Student: Which surface does this antibody Fv cover on its target, an OsmC family protein from Actinomycetes?

The target sequence is: MGYAACFGTTLALLGQRGKLRADDAEIDSSVTLIPTDGGRFELGVDLRISLPSVTGEQAVGLVETAHQICPYSNATRGNIDVTLVVNGTRL

The starting Fv is: VH: EVKLVESGGGLVKPGGSLKLSCAASGFTFSKYLMSWVRQTPEKRLEWVATIGASGVFIYSLDSVKGRFTFFRDNARNTLYLQMSSLRSEDTAMYFCSRVGDYLPLDYWGQGTLVTVSS VL: DVLMTQTPLSLPVGLGDQASISCRSSQSVDLEPGLTLLEWYLQKPGQSPKLLIYKASDRFSGVPDRFSGSGSGTDFTLKISRVEAEDLGVYYCFQPLYYPYTFGGGTKLEIK

Predicted structure:
Amino acid sequence: MGYAACFGTTLALLGQRGKLRADDAEIDSSVTLIPTDGGRFELGVDLRISLPSVTGEQAVGLVETAHQICPYSNATRGNIDVTLVVNGTRL
Amino acid sequence: EVKLVESGGGLVKPGGSLKLSCAASGFTFSKYLMSWVRQTPEKRLEWVATIGASGVFIYSLDSVKGRFTFFRDNARNTLYLQMSSLRSEDTAMYFCSRVGDYLPLDYWGQGTLVTVSS
Amino acid sequence: DVLMTQTPLSLPVGLGDQASISCRSSQSVDLEPGLTLLEWYLQKPGQSPKLLIYKASDRFSGVPDRFSGSGSGTDFTLKISRVEAEDLGVYYCFQPLYYPYTFGGGTKLEIK
């Protein structure tokens, strides 16, 4: 299960509990190699989330909460640079 | 190490206002959800609000909506709670806490006391 | 709102005894099978609450293994296999899944 699929499943489950429709989310992910000192690389991840049925503050809330829960997000926190974009707004 | 320090509590009359602060250190503040929790004189714990890492989303108790404003300054590593229209039932020790992985309140400050009394 | 009911309200124990504290939620706090969002906190006298258990059964960093959490759905138990003086205080369960997030009423662990 990839990062985007895990995130989408978590969003849908959280949406169910909050009575917000998030099962129609579209998630685009990309991975970037970021050069570091000494010729080594670190990973950067961009997640672009479209939540067509959830707007404004609630959409941001679902995405940020999912980021705290999703196993891939937990594994990357503090080690990988993750950028979240929700309905066109960079967080 | 993670450290949270609340300040700004005090004695106010009903209808009064107060601004609480929570200074954070020892972690990347801008990456974590933060919460306010209060403890009543009867020792009941009550979650008050959670504010997102970006500061955009806020969930809060219905009973404080319109009276309490929650915000954060990620450049200063500080969480804020602006209270207004205070009522006697708002009397409590107010804690800030960090929301950890899987949503627990993993670190808490020592609290700041708010007393609303005539 | 999800009601969190703890029993007993007060639990007198002797040092070295096993203690068992119950928390029941008015609806399931499972996000999915194998992922339960239920925490236990201890507040010692004069201190702020501290996290003991999250995900119903995972011990937080630095928490002794004499503490164990169990349960899923609506019924949860915190067990202390051998009570020490430092374990005395008030234990709270908490669910962070359904707005508004709610604590149990607390269970005071005290010397018999």

Tutor: It covers a mostly helical surface that mixes hydrophobic side chains with polar and charged ones. All structures and binding effects here are computed, not measured. HC and LC mark the antibody's heavy and light chains, each numbered sequentially, and each mutant is compared with the baseline, the best design so far.

Student: What does HC Val56Ile do?

Tutor: Predicted binding is improved, and this mutant becomes the baseline. Both valine and isoleucine at this CDR-H2 position rest against target Val60. The partner stays the same, so the extra carbon may simply make a snugger hydrophobic fit.

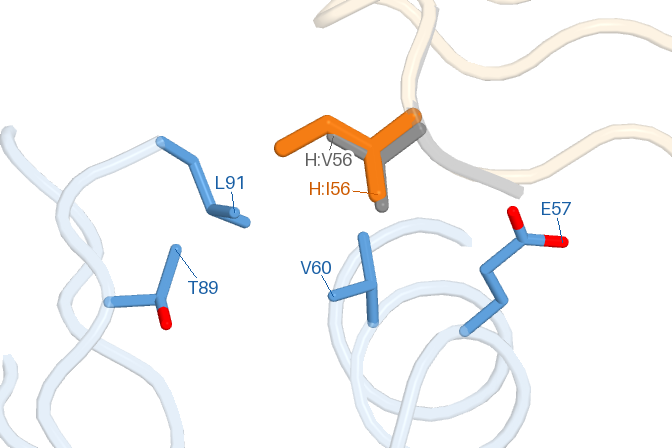
HC Val56Ile is shown with the old side chain in gray, the new one in orange, and target Glu57, Val60, Thr89 and Leu91 in blue. Here and below, any dashes link polar atoms that lie close in one sampled model; the description keeps to bonds found in a majority of the models.

Student: What about HC Gly52Val/Asp101Asn with LC Leu97Ile?

Tutor: Predicted binding is essentially unchanged, so the baseline stays. HC Val52 packs against target Glu64, which glycine only grazes. HC Asn101 trades a salt bridge to target Arg77 for a hydrogen bond, and LC Ile97 stays against target Arg17. Other contacts come and go, and the individual effects cannot be separated.

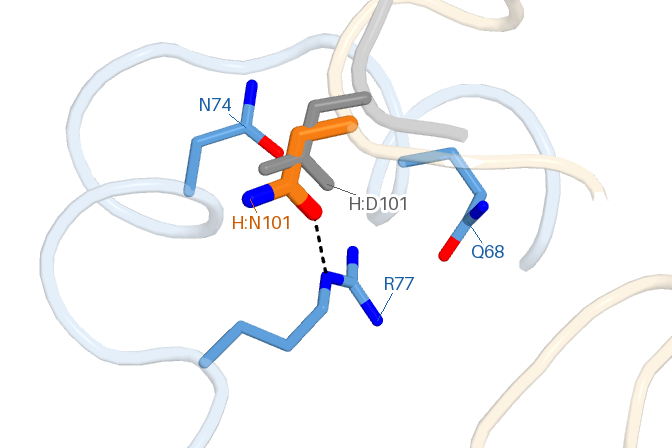
HC Asp101Asn is shown with target Gln68, Asn74 and Arg77.

Student: How does HC Leu33Phe fare in CDR-H1?

Tutor: The modelled interaction gets much weaker, and leucine stays. Leucine lies against target Glu64 and Gln68. Phenylalanine also reaches target Thr65, but the backbone hydrogen bond from HC Ala53 to target Glu64 disappears. The bulkier ring probably disturbs the neighboring loop's fit.

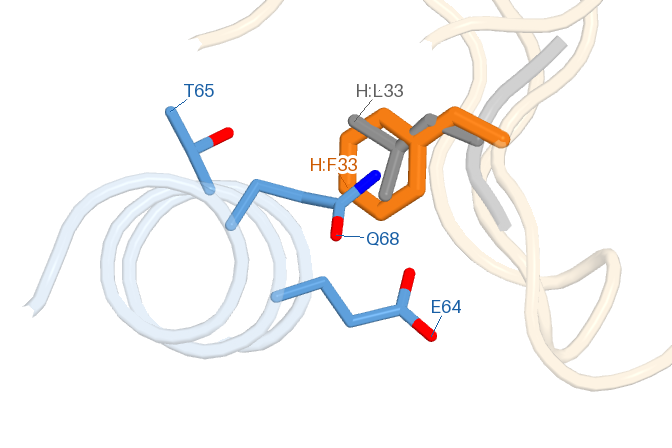
HC Leu33Phe is shown with target Glu64, Thr65 and Gln68.

Student: And HC Asp101Thr, in CDR-H3?

Tutor: Predicted binding is about the same, so the swap is not kept. Threonine still touches target Asn74 but gives up the salt bridge to target Arg77, while HC Tyr102 loses its contacts with target Asn74. That salt bridge appears dispensable in this setting.

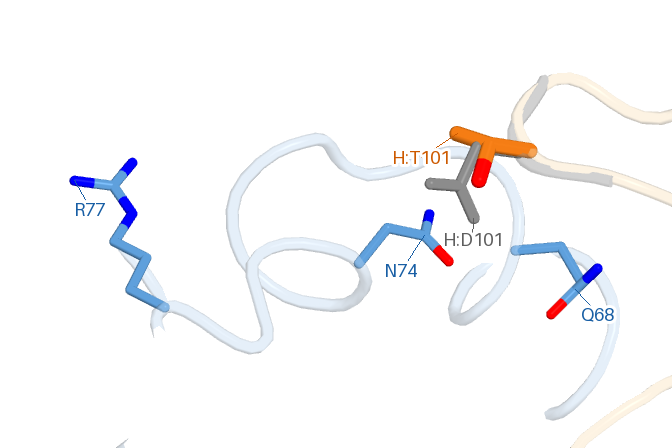
HC Asp101Thr is shown with target Gln68, Asn74 and Arg77.

Student: What happens with HC Tyr32Arg?

Tutor: The modelled interaction gets stronger, and the swap joins the baseline. In CDR-H1, tyrosine leans on target Arg77, whereas arginine puts a like charge near it, which is normally unfavorable. Elsewhere, HC Phe57 gains contact with target Glu64, and HC Tyr102 loses a hydrogen bond to target Asn74. These changes do not readily explain the gain.

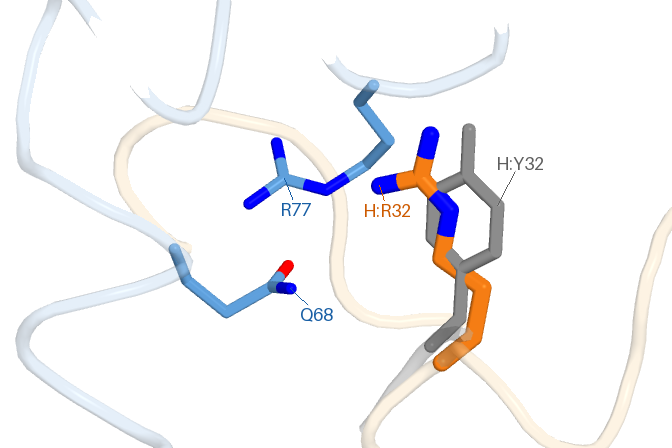
HC Tyr32Arg is shown with target Gln68 and Arg77.

Student: What about HC Val99Thr with LC Glu32Phe/Tyr98His?

Tutor: Predicted binding is reduced, and none is kept. HC position 99 only brushes target Gln68 either way, and LC position 32 keeps its contact with target Leu13. LC His98 largely loses the packing that tyrosine makes on target Arg17. That may contribute, but this mutant cannot single out one swap.

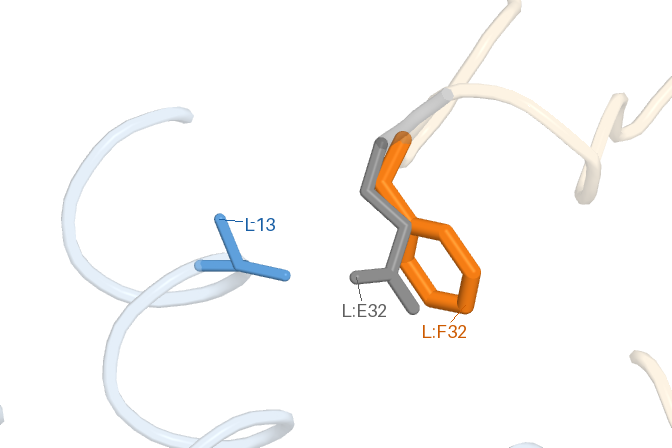
LC Glu32Phe is shown with target Leu13.

Student: What does HC Leu103Gly do?

Tutor: It greatly reduces predicted binding, so leucine stays. This CDR-H3 side chain sits against target Thr65, Gln68 and Ile69. The mutant cannot be placed reliably on the target, so its contacts are unknown. Glycine probably removes a hydrophobic anchor and may also loosen the loop.

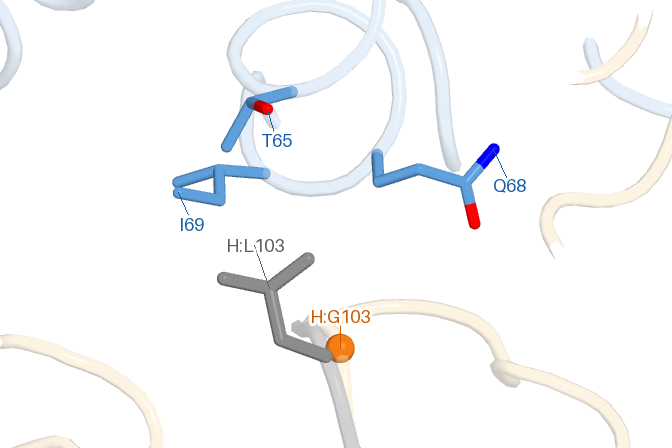
HC Leu103Gly is laid onto the baseline's pose beside target Thr65, Gln68 and Ile69.

Student: And LC Leu97Asp, in CDR-L3?

Tutor: The modelled interaction holds about level, and the baseline stands. Aspartate keeps leucine's contact with target Arg17 and adds a salt bridge to it, but LC Leu31 loses its backbone hydrogen bond to that arginine. The gain and loss may offset each other.

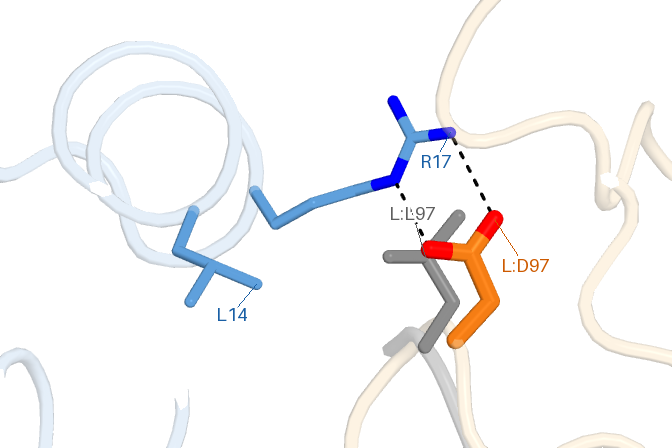
LC Leu97Asp is shown with target Leu14 and Arg17.

Student: How about HC Phe57His/Tyr102Asn with LC Leu31Phe?

Tutor: Predicted binding is improved, and all three swaps are carried forward. In CDR-L1, LC Phe31 keeps leucine's contacts with target Leu13, Leu14 and Ile69 and its backbone bond to target Arg17, and also reaches target Thr10. A larger ring plausibly suits this mostly hydrophobic patch.

HC Asn102 retains the backbone bond to target Gln68 and replaces tyrosine's packing on target Ile69 and Asn74 with a hydrogen bond to the latter. HC His57 stays against target Glu57 and Gly61 but lets go of target Val60 and Glu64. The credit belongs to the set.

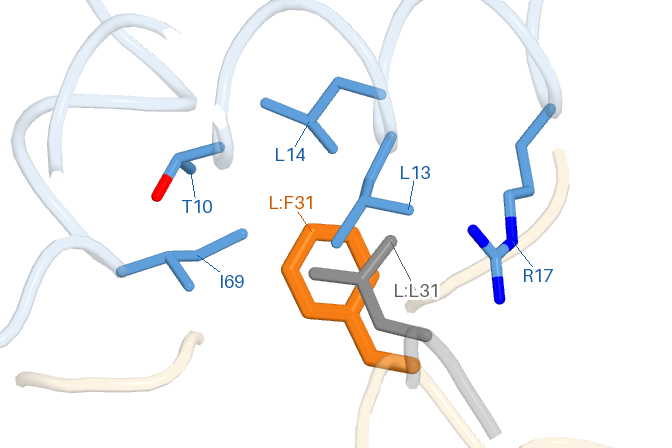
LC Leu31Phe is shown with target Thr10, Leu13, Leu14, Arg17 and Ile69.

Student: What does HC Leu33Asn do?

Tutor: Predicted binding drops sharply, and the swap is discarded. Asparagine touches target Gln68 but loses target Glu64, and a new salt bridge between HC Lys31 and target Asp81 does not compensate. Since phenylalanine also fares badly, the site seems to favor both leucine's shape and its nonpolar character.

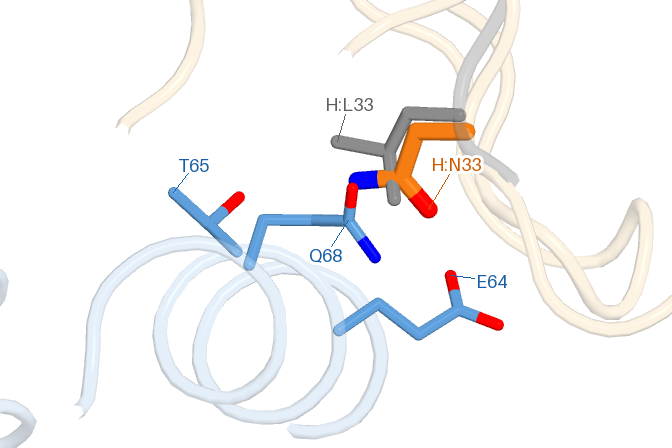
HC Leu33Asn is shown with target Glu64, Thr65 and Gln68.

Student: And HC Ser54Trp, in CDR-H2?

Tutor: The modelled interaction gets far weaker, so serine stays. Serine hydrogen-bonds to target Glu64 through both backbone and side chain. Tryptophan instead packs against target Glu64 and Leu91, probably covering the carboxylate without replacing its polar partners. Farther away, target Arg17 gains contact with LC Phe31 but loses its bond to the LC Asp30 backbone.

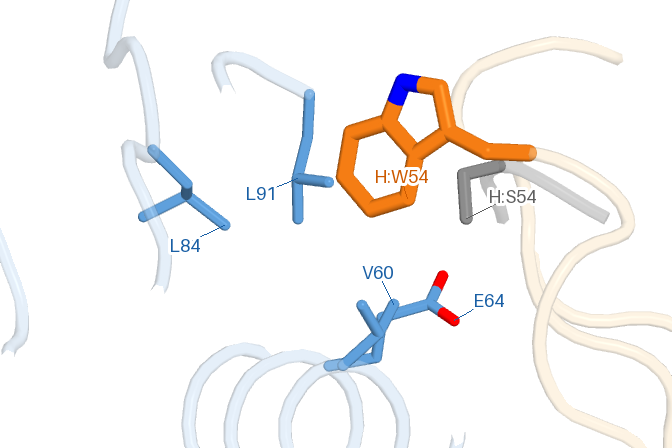
HC Ser54Trp is shown with target Val60, Glu64, Leu84 and Leu91.

Student: What about LC Tyr98His by itself?

Tutor: Predicted binding is greatly reduced, and tyrosine is retained. Its ring lies against target Arg17, a favorable kind of pairing, while the mutant gives no trustworthy arrangement to inspect. This makes histidine a suspect in the earlier triple mutant containing it, although the baseline differs.

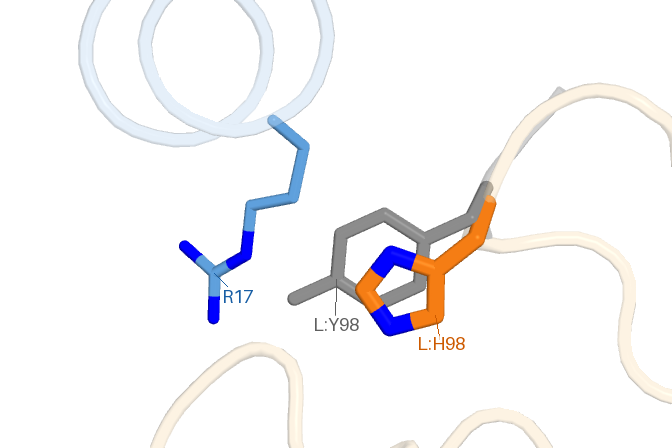
LC Tyr98His is laid onto the baseline's pose beside target Arg17.

Student: And HC Val99Thr by itself?

Tutor: Predicted binding is effectively unchanged, and valine stays. These similarly sized side chains in CDR-H3 both just skim target Gln68, so the added hydroxyl probably has little to act on.

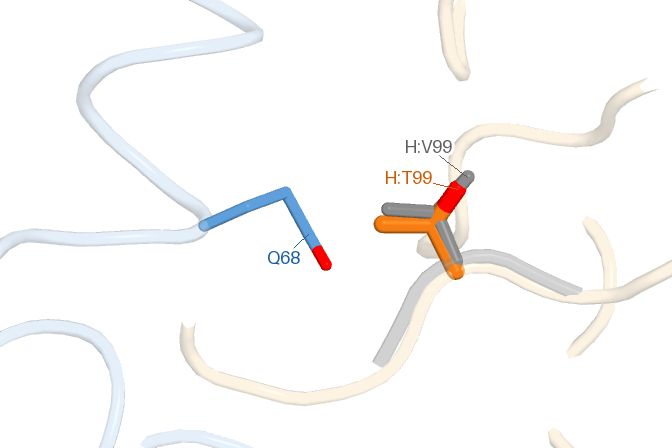
HC Val99Thr is shown with target Gln68.

Student: How does LC Tyr98Glu fare?

Tutor: The modelled interaction is about as strong as before, so the baseline remains. Glutamate hardly contacts target Arg17, and backbone bonds from HC Ala53 to target Glu64 and from LC Phe31 to target Arg17 are lost. Attraction between opposite charges may compensate. Tyrosine's packing is evidently not essential, so its loss alone cannot explain the histidine result.

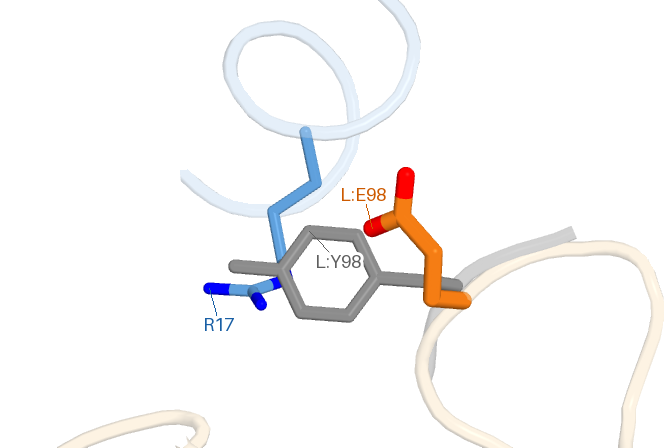
LC Tyr98Glu is shown with target Arg17.

Student: What about HC Leu33Phe/Val99Thr with LC Phe31Leu?

Tutor: There is a large fall in predicted binding, and none is kept. No dependable pose emerges, so the new contacts are unknown. HC Leu33Phe, beside target Glu64 and Gln68, is a likely contributor because it is harmful alone, whereas HC Val99Thr alone is neutral. The effect of removing the LC ring from the hydrophobic patch is not isolated.

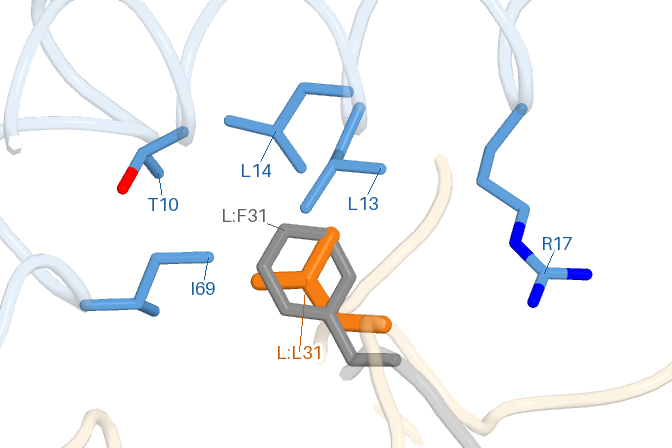
LC Phe31Leu is shown with target Thr10, Leu13, Leu14, Arg17 and Ile69.

Student: What does HC Asp101Ser do?

Tutor: The modelled interaction gets much weaker, so aspartate stays. Serine still touches target Asn74 and hydrogen-bonds to it and to target Arg77, but has no salt bridge. Yet threonine loses that bridge without clear cost on an earlier baseline, as does asparagine in a combination. The contacts leave this drop unexplained.

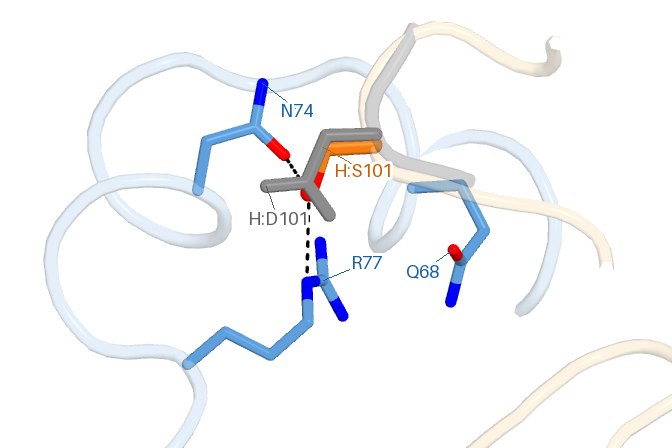
HC Asp101Ser is shown with target Gln68, Asn74 and Arg77.

Student: And HC Arg32Tyr/Gly100Thr with LC Tyr98Asp?

Tutor: Predicted binding is reduced, and the baseline holds. In this baseline, HC Arg32 hydrogen-bonds to target Gln68; tyrosine gives that up and rests on target Arg77. HC position 100 scarcely meets target Gln68 either way. LC Asp98 replaces packing on target Arg17 with a salt bridge, and that arginine exchanges a backbone bond with LC Phe31 for one with LC Ser28. HC Tyr59 also gains a hydrogen bond to target Thr65. Undoing the helpful arginine swap may contribute, but the three effects are entangled.

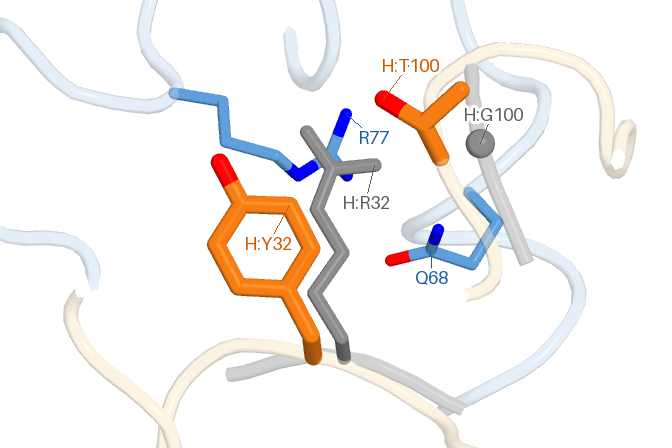
HC Arg32Tyr/Gly100Thr is shown with target Gln68 and Arg77.

Student: Which design is best overall?

Tutor: The one carrying HC Tyr32Arg/Val56Ile/Phe57His/Tyr102Asn and LC Leu31Phe. Its predicted binding is greatly improved over the start, and its interface is modelled with confidence.

Its sequence is: VH: EVKLVESGGGLVKPGGSLKLSCAASGFTFSKRLMSWVRQTPEKRLEWVATIGASGIHIYSLDSVKGRFTFFRDNARNTLYLQMSSLRSEDTAMYFCSRVGDNLPLDYWGQGTLVTVSS VL: DVLMTQTPLSLPVGLGDQASISCRSSQSVDFEPGLTLLEWYLQKPGQSPKLLIYKASDRFSGVPDRFSGSGSGTDFTLKISRVEAEDLGVYYCFQPLYYPYTFGGGTKLEIK

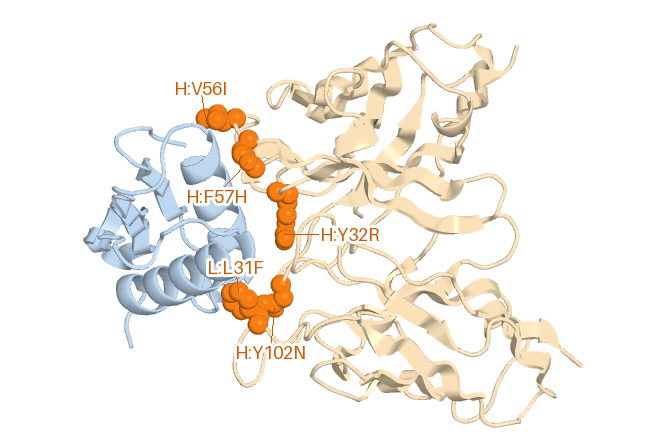
The whole final complex is shown with the target in pale blue, the binder in pale orange, and side chains that differ from the start as orange spheres.

Student: So what does this target want from a binder?

Tutor: The predictions favor leucine at HC 33, against target Glu64 and Gln68, and at HC 103, against target Thr65 and Ile69. They favor a small hydrogen-bonding serine at HC 54 for target Glu64, isoleucine at HC 56 over target Val60, and arginine at HC 32 near target Gln68. LC Phe31 on the hydrophobic patch, HC His57 by target Gly61 and HC Asn102 at target Asn74 are supported as a group.

Around target Arg17, they accept tyrosine or glutamate at LC 98 and leucine or aspartate at LC 97. Facing target Arg77, aspartate is the best-supported choice at HC 101, though its charge is not always needed.

They disfavor phenylalanine or asparagine at HC 33, tryptophan at HC 54, serine at HC 101, glycine at HC 103 and histidine at LC 98. An added contact or salt bridge does not by itself improve predicted binding, especially when an existing hydrogen bond is lost along the way.